Student: One glutamate on a target helix is touched by four residues of a single antibody loop. What complex is this?

Tutor: An antibody Fv modelled against a catechol 2,3-dioxygenase-like lactoylglutathione lyase family enzyme from Gammaproteobacteria. Every structure and binding effect here is a computed estimate that would need experimental confirmation.

Student: The target sequence is: MISRIDHIVLTVADIEQSVQFYVKVLGMEEVTFGNGRRAVKFGNQKINFQTIGQELRNHSLEGSGDLCLITNWKLEDVIAHLESNQVNLLEGPVEKSGANGMITSIYFNDLDNNLVEVSRYIDQEQSDL

The starting Fv is: VH: QVQLQESGPGLVAPSQSLSITCTVSGFSLTNNNVNWVRQPPGKGLEWLGMITYTGRTAYNSALKSRLSISKDNSKSQVFLKMNSLHTDDTARYYCARVNYGAMDYWGQGTTLTVSS VL: DIVLTQSPASLSASVGETVTITCRASGNIKYDLAWYQQKQGKSPQLLVYYASFLADGVPSRFSGSGSGTQYSLKINSLQPEDFGSYYCQHHDSKSTTFGGGTKLEIK

Folding the sequences together gives this model.
């Protein structure tokens, strides 16, 4: 029945700052949709943003996000990019279980303390050699 | 609880070298960048340099020829070395943890006086 | 190389007043700006990062704003503990720079 996530919504303190953070730090594409709403896009998915209370039926809080994002980059290149943007790591590189097998992960917080995990499947790491 | 503490010689003669140690606790130097900043008496803040969590360094271009920053991750220590001291190097020296390019935790600072 | 110009260099105000301190960059810094408070004889303390995000424990009477080359720190309803010096700071991947500072004094 369900094939994939199309998008999620993060509740953030400042939408434009969050858009710029995800563009700068994770290389996502900024987009504008609907009545001027702002989001970031990657692959075939997007992250929408809202401020607290903007949509009454959305009860998520600032910092409630916990995302695992898959990269095609070598993980050391992601780390170098985070470092050049002065984003500290919380943990990693470390091996974890992903939805489709073992992954190597790094973790950091975004501006609202949402948890961001960036991961690469271990089989893809072997094929890069 | 995040803490940083600077220790240095206090008084040094001109032309000598400065070594200051920043000892950190409550965070790992393998995950966090550290800045060095100084403040001459009655004056503003001046950035000296940074060491990143992977060990890369950057320096204030005006001071780069005299500065060296290094660290020992296992001892939780960051080191600042400055050669060829002048009386103008008299200042309070701080180390600070960096996140998002800002310094969210600072040490208390250590005062260096350069005087003959 | 980005130069930050703070204004005013000094400011006198009374408890309960609202003040604004500005920081002008020599080029577009795209929100990469922080604000610090330094009380006499103490280390600087972070107030604001990424132009508008309050650091943990900072009272809501402080707010940061701005874009491009123009940024501001606003302090509503001044309290006795707010008097001291304020610095803006910009960073890029190779360097960090401070503004010249603003001294906020009791009128």
């Amino acid at each position: 029945m369900i094939s994939r996530i199309d998008h999620i919504v993060l509740t953030v303190a400042d939408i434009e700052q969050s858009v710029q953070f995800y563009v700068k730090v994770l290389g996502m594409e900024e987009v504008t949709f609907g009545n001027g709403r702002r989001a970031v896009k990657f692959g075939n998915q997007k992250i929408n943003f809202q401020t607290i209370g903007q949509e009454l039926r959305n009860h998520s809080l600032e910092g409630s996000g916990d995302l695992c994002l898959i990269t095609n980059w070598k993980l050391e290149d992601v780390i170098a990019h985070l470092e050049s943007n002065q984003v500290n790591l919380l943990e990693g590189p470390v091996e974890k279980s992903g939805a489709n097998g073992m992954i190597t992960s790094i973790y950091f917080n975004d501006l609202d303390n949402n948890l961001v995990e960036v991961s690469r499947y271990i089989d893809q790491e072997q094929s890069d050699l | 609880q995040v803490q940083l503490q600077e220790s240095g010689p206090g008084l040094v003669a001109p032309s000598q070298s400065l070594s200051i140690t920043c000892t950190v606790s409550g965070f790992s130097l393998t995950n966090n960048n550290v800045n060095w900043v100084r403040q001459p008496p009655g004056k503003g803040l001046e950035w000296l340099g940074m060491i990143t969590y992977t060990g890369r360094t950057a320096y204030n271009s005006a001071l780069k020829s005299r500065l060296s920053i290094s660290k020992d991750n296992s001892k939780s220590q960051v080191f600042l070395k400055m050669n060829s001291l002048h009386t103008d190097d008299t200042a309070r020296y701080y180390c600070a943890r960096v996140n998002y390019g800002a310094m969210d935790y600072w040490g208390q600072g250590t005062t260096l006086t350069v005087s003959s | 190389d980005i130069v930050l110009t703070q204004s005013p260099a000094s400011l006198s105000a009374s408890v309960g007043e609202t003040v604004t301190i500005t920081c002008r960059a020599s080029g577009n810094i795209k929100y990469d700006l922080a604000w610090y408070q330094q009380k006499q004889g103490k280390s600087p303390q972070l107030l604001v990062y990424y132009a508008s995000f309050l650091a943990d424990g900072v009272p809501s009477r402080f707010s940061g704003s701005g874009s491009g080359t123009q940024y501001s720190l606003k302090i509503n309803s001044l309290q006795p503990e707010d008097f001291g010096s304020y610095y803006c700071q910009h960073h890029d991947s190779k360097s960090t720079t401070f503004g010249g500072g603003t001294k906020l004094e009791i009128k």

Where do they meet?

Tutor: Binder residues carry HC or LC, for heavy or light chain, and are numbered sequentially along each. Unlabelled residues are the target's. HC CDR-H2 surrounds that glutamate, E83, while CDR-H1 and CDR-H3 follow the loop from Q86 to L89. The LC faces Q17, Q20, K24 and L111. Each step mutates the working design, meaning the best so far.

Student: Does HC G101N + LC Y31T help or hurt?

Tutor: Neither, by prediction, so the working design stays. In CDR-L1, threonine trades the ring's packing against Q17 and Q20 for a hydrogen bond to Q17. HC N101 in CDR-H3 only grazes the target, as glycine does. Hydrogen bonds come and go elsewhere, perhaps cancelling out.

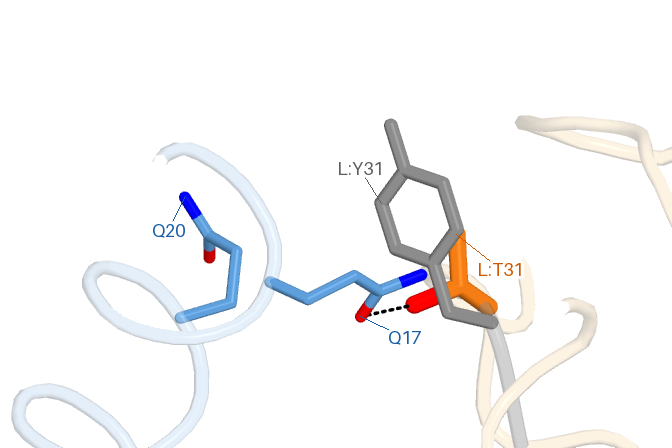
LC Y31T beside Q17 and Q20, with the old side chain gray, the new one orange and target residues blue. Only one of the repeated predictions is pictured each time, with dashes for its possible hydrogen bonds; a bond that most other predictions lack is treated as absent in the text.

Student: Tell me plainly whether HC T52P + Y53T helps or harms binding.

Tutor: It harms predicted binding severely, and no reliable bound arrangement emerges. Both original residues hydrogen-bond to E83, and the tyrosine also packs against L89 and bonds to the V87 backbone. Proline may distort CDR-H2, and threonine lacks the ring's reach, but their shares can't be separated.

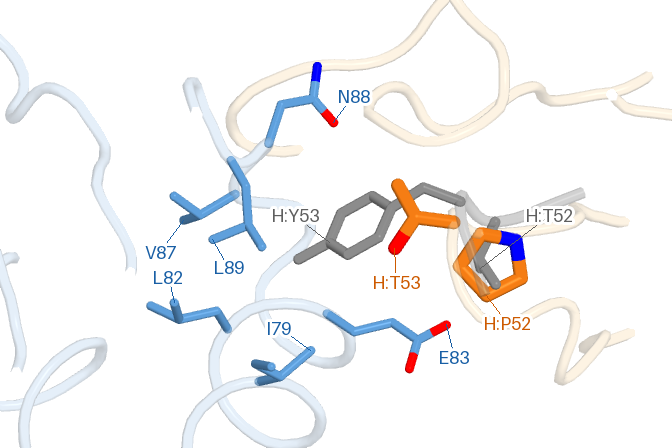
HC T52P + Y53T with target residues including E83, V87 and L89.

Student: Is LC S52G + F53G bad news for binding?

Tutor: No, it's predicted to be good news, and this becomes the working design. CDR-L2 gives up serine's hydrogen bond to D14 and phenylalanine's packing against A13, D14, Q17 and L111. The glycines merely brush Q17, though neighbouring LC Y50 now packs against it. The loop may settle better with less bulk, but the contacts don't really explain the gain.

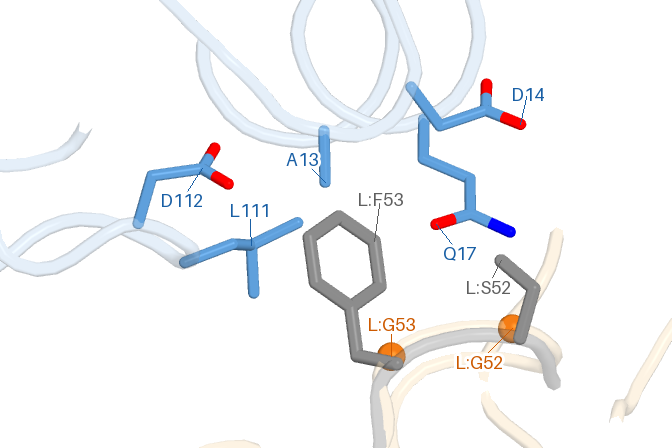
LC S52G + F53G near A13, D14, Q17 and L111.

Student: Does HC Y53A + LC Y50H weaken the interaction?

Tutor: Yes, the modelled interaction weakens greatly. Alanine loses the packing on E83 and L89 and the bond to the V87 backbone. LC H50 keeps Q17 and L111 but no longer reaches F21. Both sites plausibly want a large ring to cover nonpolar surface.

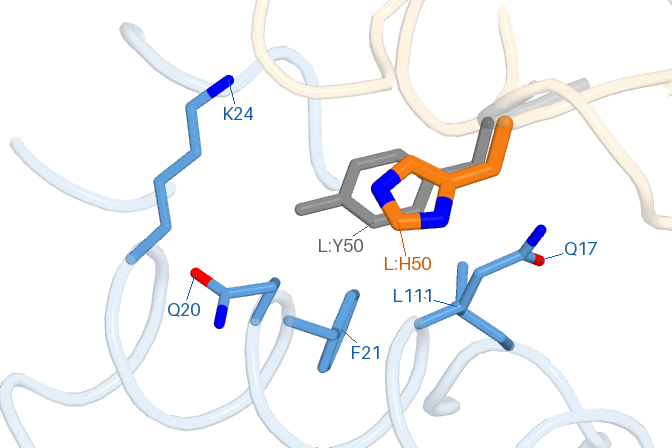
LC Y50H among Q17, F21, K24 and L111.

Student: Is binding better after HC N99Y + LC Y31F, or not?

Tutor: Not better; the prediction is about unchanged, so neither is kept. Phenylalanine packs against E16, Q17 and Q20 just as tyrosine does, suggesting the hydroxyl is dispensable. HC Y99 in CDR-H3 loses asparagine's packing and hydrogen bond at N88, perhaps offset by new contacts to Q86 from HC M50 and LC D92.

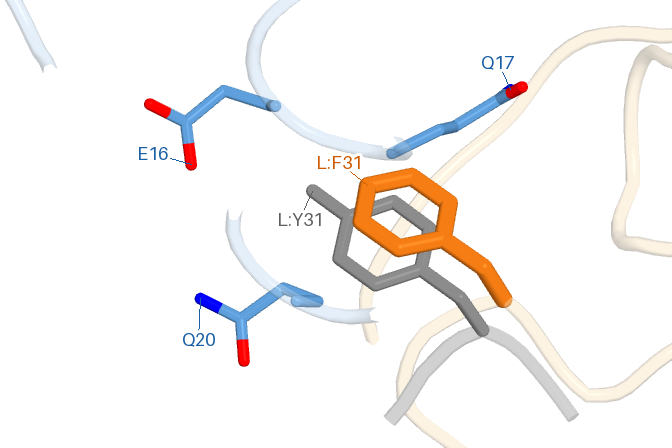
LC Y31F beside E16, Q17 and Q20.

Student: Does LC G52D + S93N impair binding?

Tutor: Yes, predicted binding is badly impaired. The aspartate packs against Q17 but brings a negative charge close to D14, where glycine has none, so repulsion is a likely cause. In CDR-L3, asparagine also loses most of serine's contact with S84.

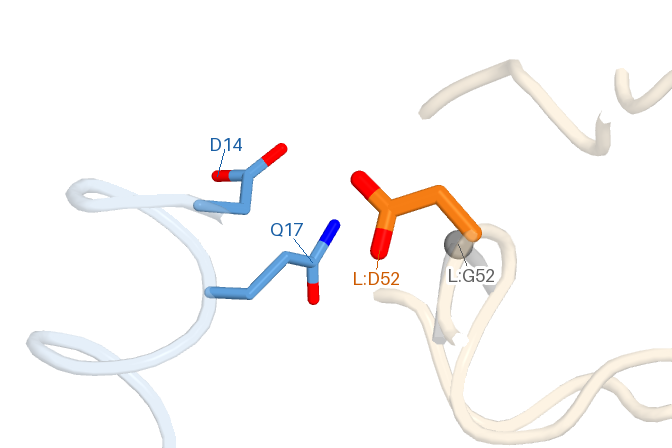
LC G52D near D14 and Q17.

Student: Does HC T52Y + LC G52N help or hurt?

Tutor: It's predicted to hurt. LC N52 gains hydrogen bonds to D14 and Q17, but HC Y52 only packs against E83, losing threonine's bond. The HC Y53 bond to V87 and the HC T54 backbone bond to E83 go too, so the large ring may be displacing CDR-H2.

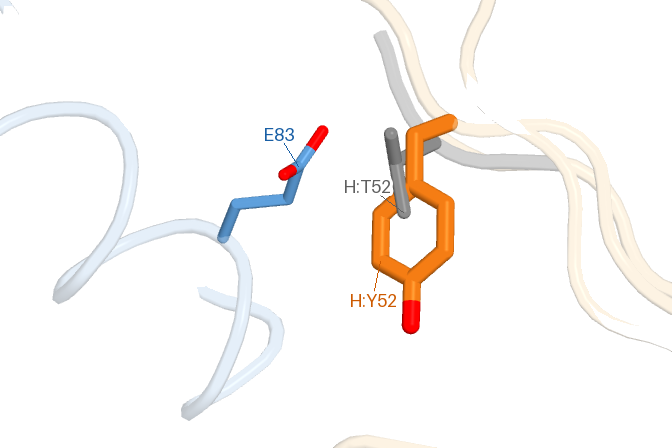
HC T52Y next to E83.

Student: Plainly, does LC Y49Q + G52D help or harm?

Tutor: It does great harm in the prediction. LC Y49, a framework residue, packs against L111 and hydrogen-bonds to its backbone, while glutamine makes no lasting contact. LC D52 bonds to Q17 but again sits near D14. Both designs with that aspartate fare very poorly, which fits charge repulsion.

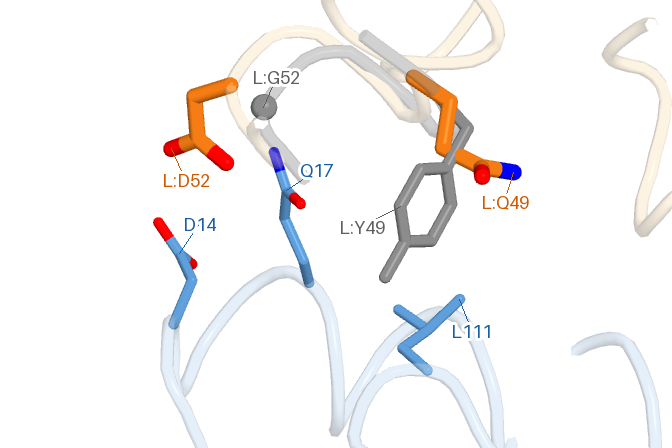
LC Y49Q + G52D with D14, Q17 and L111.

Student: Is LC Y31H + D32N bad news?

Tutor: Yes, it's bad news for predicted binding. Histidine only skims Q20, where tyrosine lies against three helix residues. Asparagine turns the salt bridge with K24 into a neutral hydrogen bond. Since LC 31 accepts threonine and phenylalanine in other steps, I suspect the lost charge, though histidine may contribute.

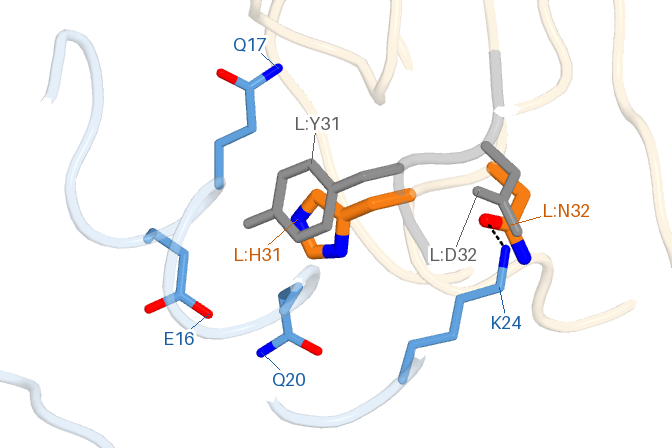
LC Y31H + D32N facing E16, Q17, Q20 and K24.

Student: Does HC T54I + V98E weaken the interaction?

Tutor: Yes, the computed interaction is weaker. Isoleucine still packs against E83, but both of threonine's hydrogen bonds to it disappear, and a carboxylate generally prefers donors to hydrocarbon. In CDR-H3, HC E98 keeps valine's packing on Q86 and backbone bond to N88, although its charge could carry a hidden cost.

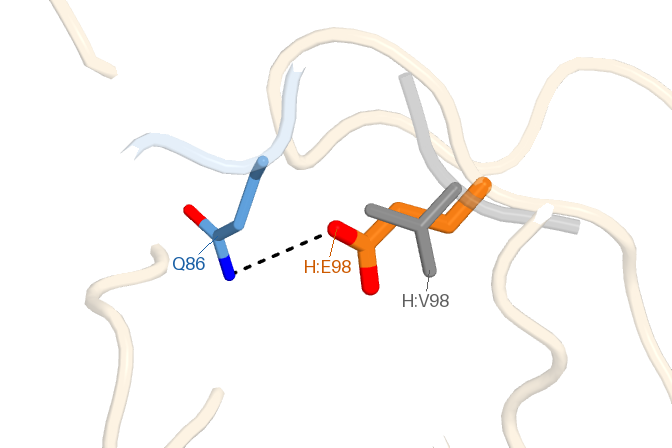
HC V98E beside Q86.

Student: Is binding better after HC N32P + R97F?

Tutor: No, it's predicted to be worse. Proline loses the hydrogen bond and packing at N88, and neighbouring HC N31 lets go of L89, including their backbone pairing. That suggests a distorted CDR-H1. HC 97 hardly meets N88 as either arginine or phenylalanine, so contacts say little about its role.

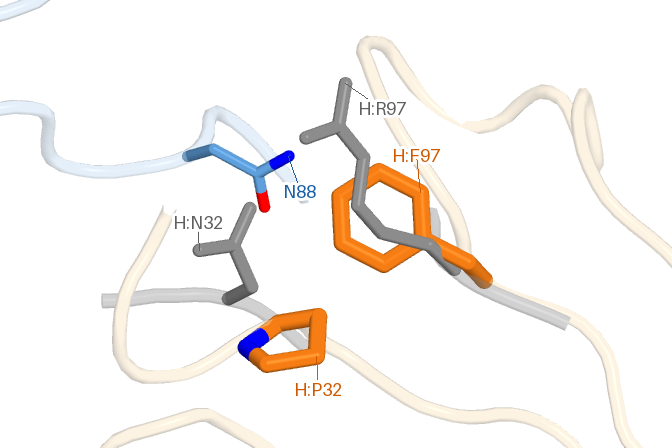
HC N32P + R97F near N88.

Student: Does LC D32N + Y49W impair binding?

Tutor: Yes, modelled binding is impaired. Asparagine packs against K24 and hydrogen-bonds to it, but the salt bridge is gone again. Tryptophan keeps the packing on L111 without tyrosine's bond to its backbone. Both mutations preserve contact while giving up specific polar chemistry, which probably matters.

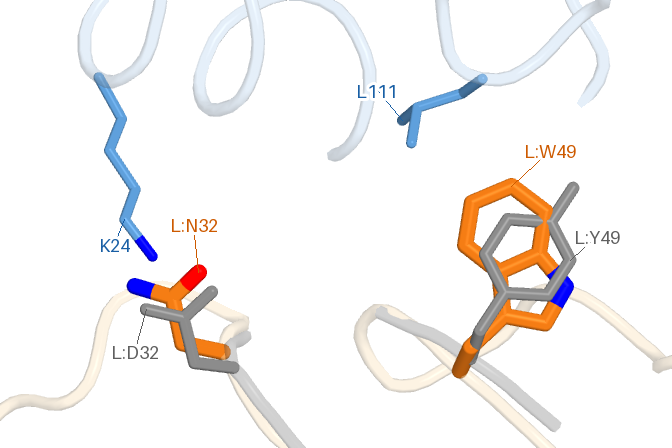
LC D32N + Y49W with K24 and L111.

Student: Does HC G101K + LC D32Y help or hurt?

Tutor: It hurts a great deal, by prediction. Tyrosine scarcely reaches K24, so the salt bridge is lost. Lysine adds packing on N85 and Q86, but HC N99 stops packing on N88 and HC Y100 loses its bond to the N109 backbone. Removing an acid and adding a base may both be unwelcome near K24.

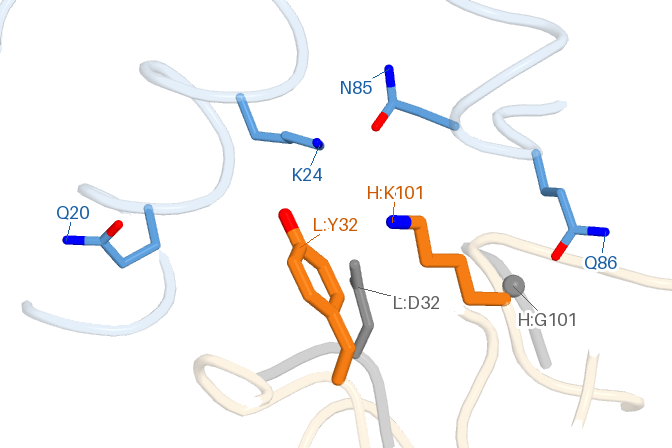
HC G101K + LC D32Y near Q20, K24, N85 and Q86.

Student: Tell me whether HC N33D + Y53F helps or harms.

Tutor: It harms predicted binding. Phenylalanine keeps E83 and L89 and adds I79, but has no hydroxyl for the V87 backbone. In CDR-H1, HC D33 loses the backbone bond to N88 and puts an acid near E83. Either change could be responsible.

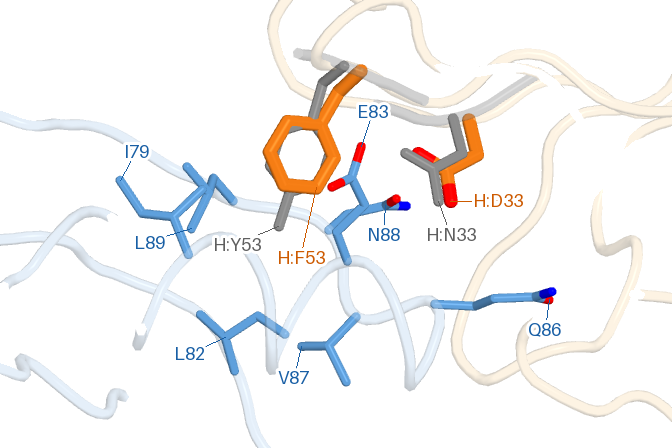
HC N33D + Y53F with target residues including I79, E83, V87, N88 and L89.

Student: Is HC T54F + LC Y49S bad news?

Tutor: Yes, very bad news in the model. Phenylalanine gains packing on I79 and keeps the backbone bond to E83, but loses threonine's side-chain bond. Serine seems too short to replace LC Y49 against L111. As with isoleucine at HC 54, a hydrophobic replacement comes with a poorer result.

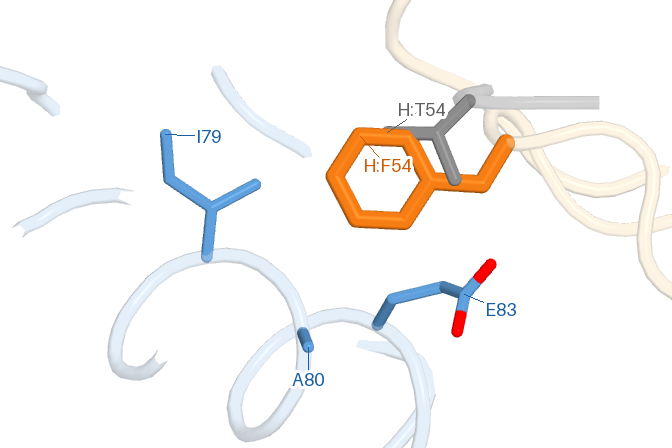
HC T54F beside I79, A80 and E83.

Student: Does LC G53L + H91F weaken the interaction?

Tutor: No, the predicted interaction tightens, and both join the working design. Leucine packs against L111, which glycine doesn't reach, while LC Y49 stops packing there. In CDR-L3, phenylalanine lies against Q86 as histidine does, and LC D92 regains a backbone bond to Q86. Leucine against leucine is an attractive explanation, but neither mutation appears alone.

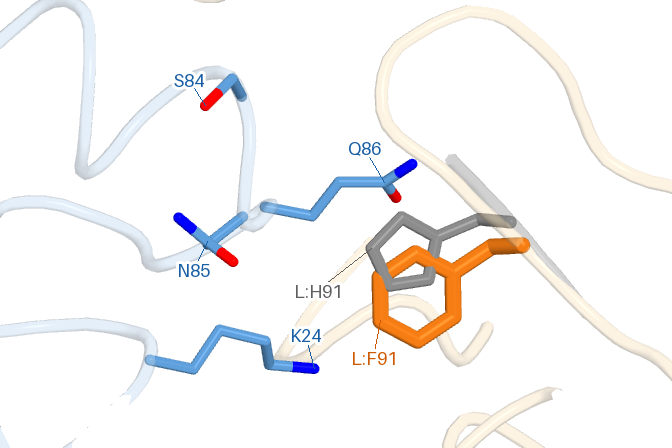
LC H91F among K24, S84, N85 and Q86.

Student: Is binding better after HC N31Q + T52G, or not?

Tutor: Better, yes, as computed, and both are kept. Glutamine retains the packing and backbone pairing with L89, and its longer side chain adds a bond to the L90 backbone. Glycine surrenders threonine's bond to E83, but HC N33 and HC Y53 gain bonds to that residue, and HC Y53 packs on I79. Given the results with proline and tyrosine, a small, flexible HC 52 may let the loop sit closer.

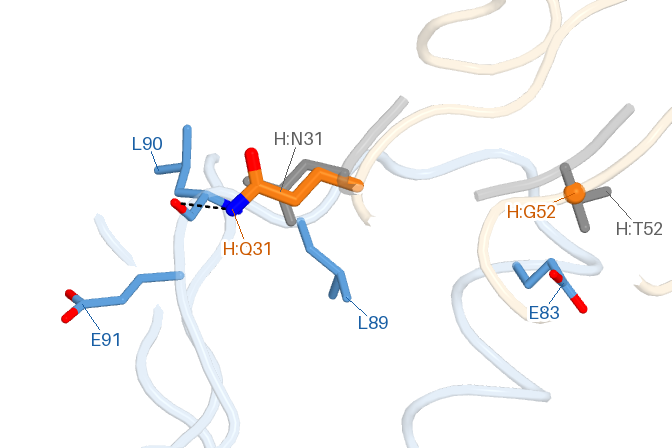
HC N31Q + T52G with E83, L89, L90 and E91.

Student: Which design is best overall?

Tutor: That last one, with HC N31Q + T52G and LC S52G + F53L + H91F. Its predicted binding is far better than the starting Fv's, and its modelled interface is confident.

Its sequence is: VH: QVQLQESGPGLVAPSQSLSITCTVSGFSLTQNNVNWVRQPPGKGLEWLGMIGYTGRTAYNSALKSRLSISKDNSKSQVFLKMNSLHTDDTARYYCARVNYGAMDYWGQGTTLTVSS VL: DIVLTQSPASLSASVGETVTITCRASGNIKYDLAWYQQKQGKSPQLLVYYAGLLADGVPSRFSGSGSGTQYSLKINSLQPEDFGSYYCQHFDSKSTTFGGGTKLEIK

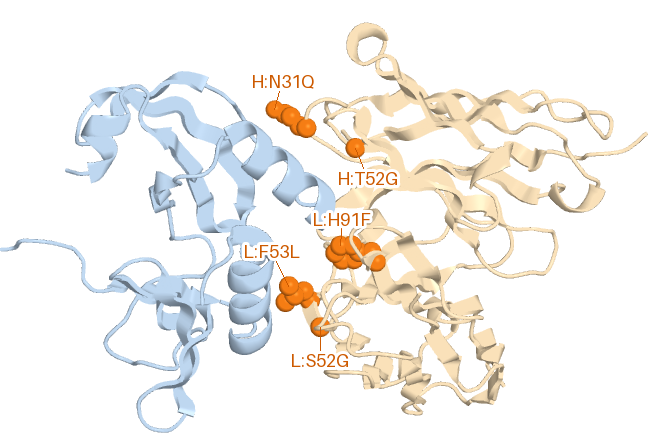
The whole final complex, with the target pale blue, the binder pale orange and side chains that differ from the start as orange spheres.

Student: So what does this target want from a binder?

Tutor: Around E83 and the following loop, the predictions favor hydrogen-bond partners with room to settle: tyrosine at HC 53, threonine at HC 54 and a small residue at HC 52. They favor glutamine at HC 31 along L89 and L90, and asparagine at HC 32 for N88. HC Y100, never mutated, spans F21, V87, D110 and L111 in the final model.

On the LC, they favor aspartate at 32 for K24, tyrosines at 49 and 50, glycine at 52, and leucine at 53 against L111, paired with phenylalanine at 91 against N85 and Q86. LC 31 and HC 99 look more tolerant.

They disfavor an acid near D14, losing the charge opposite K24, proline at HC 32 or 52, hydrophobic replacements at HC 54, and shrinking the tyrosines at HC 53, LC 49 or LC 50. Since the mutations all come in pairs, each single-position preference remains an inference.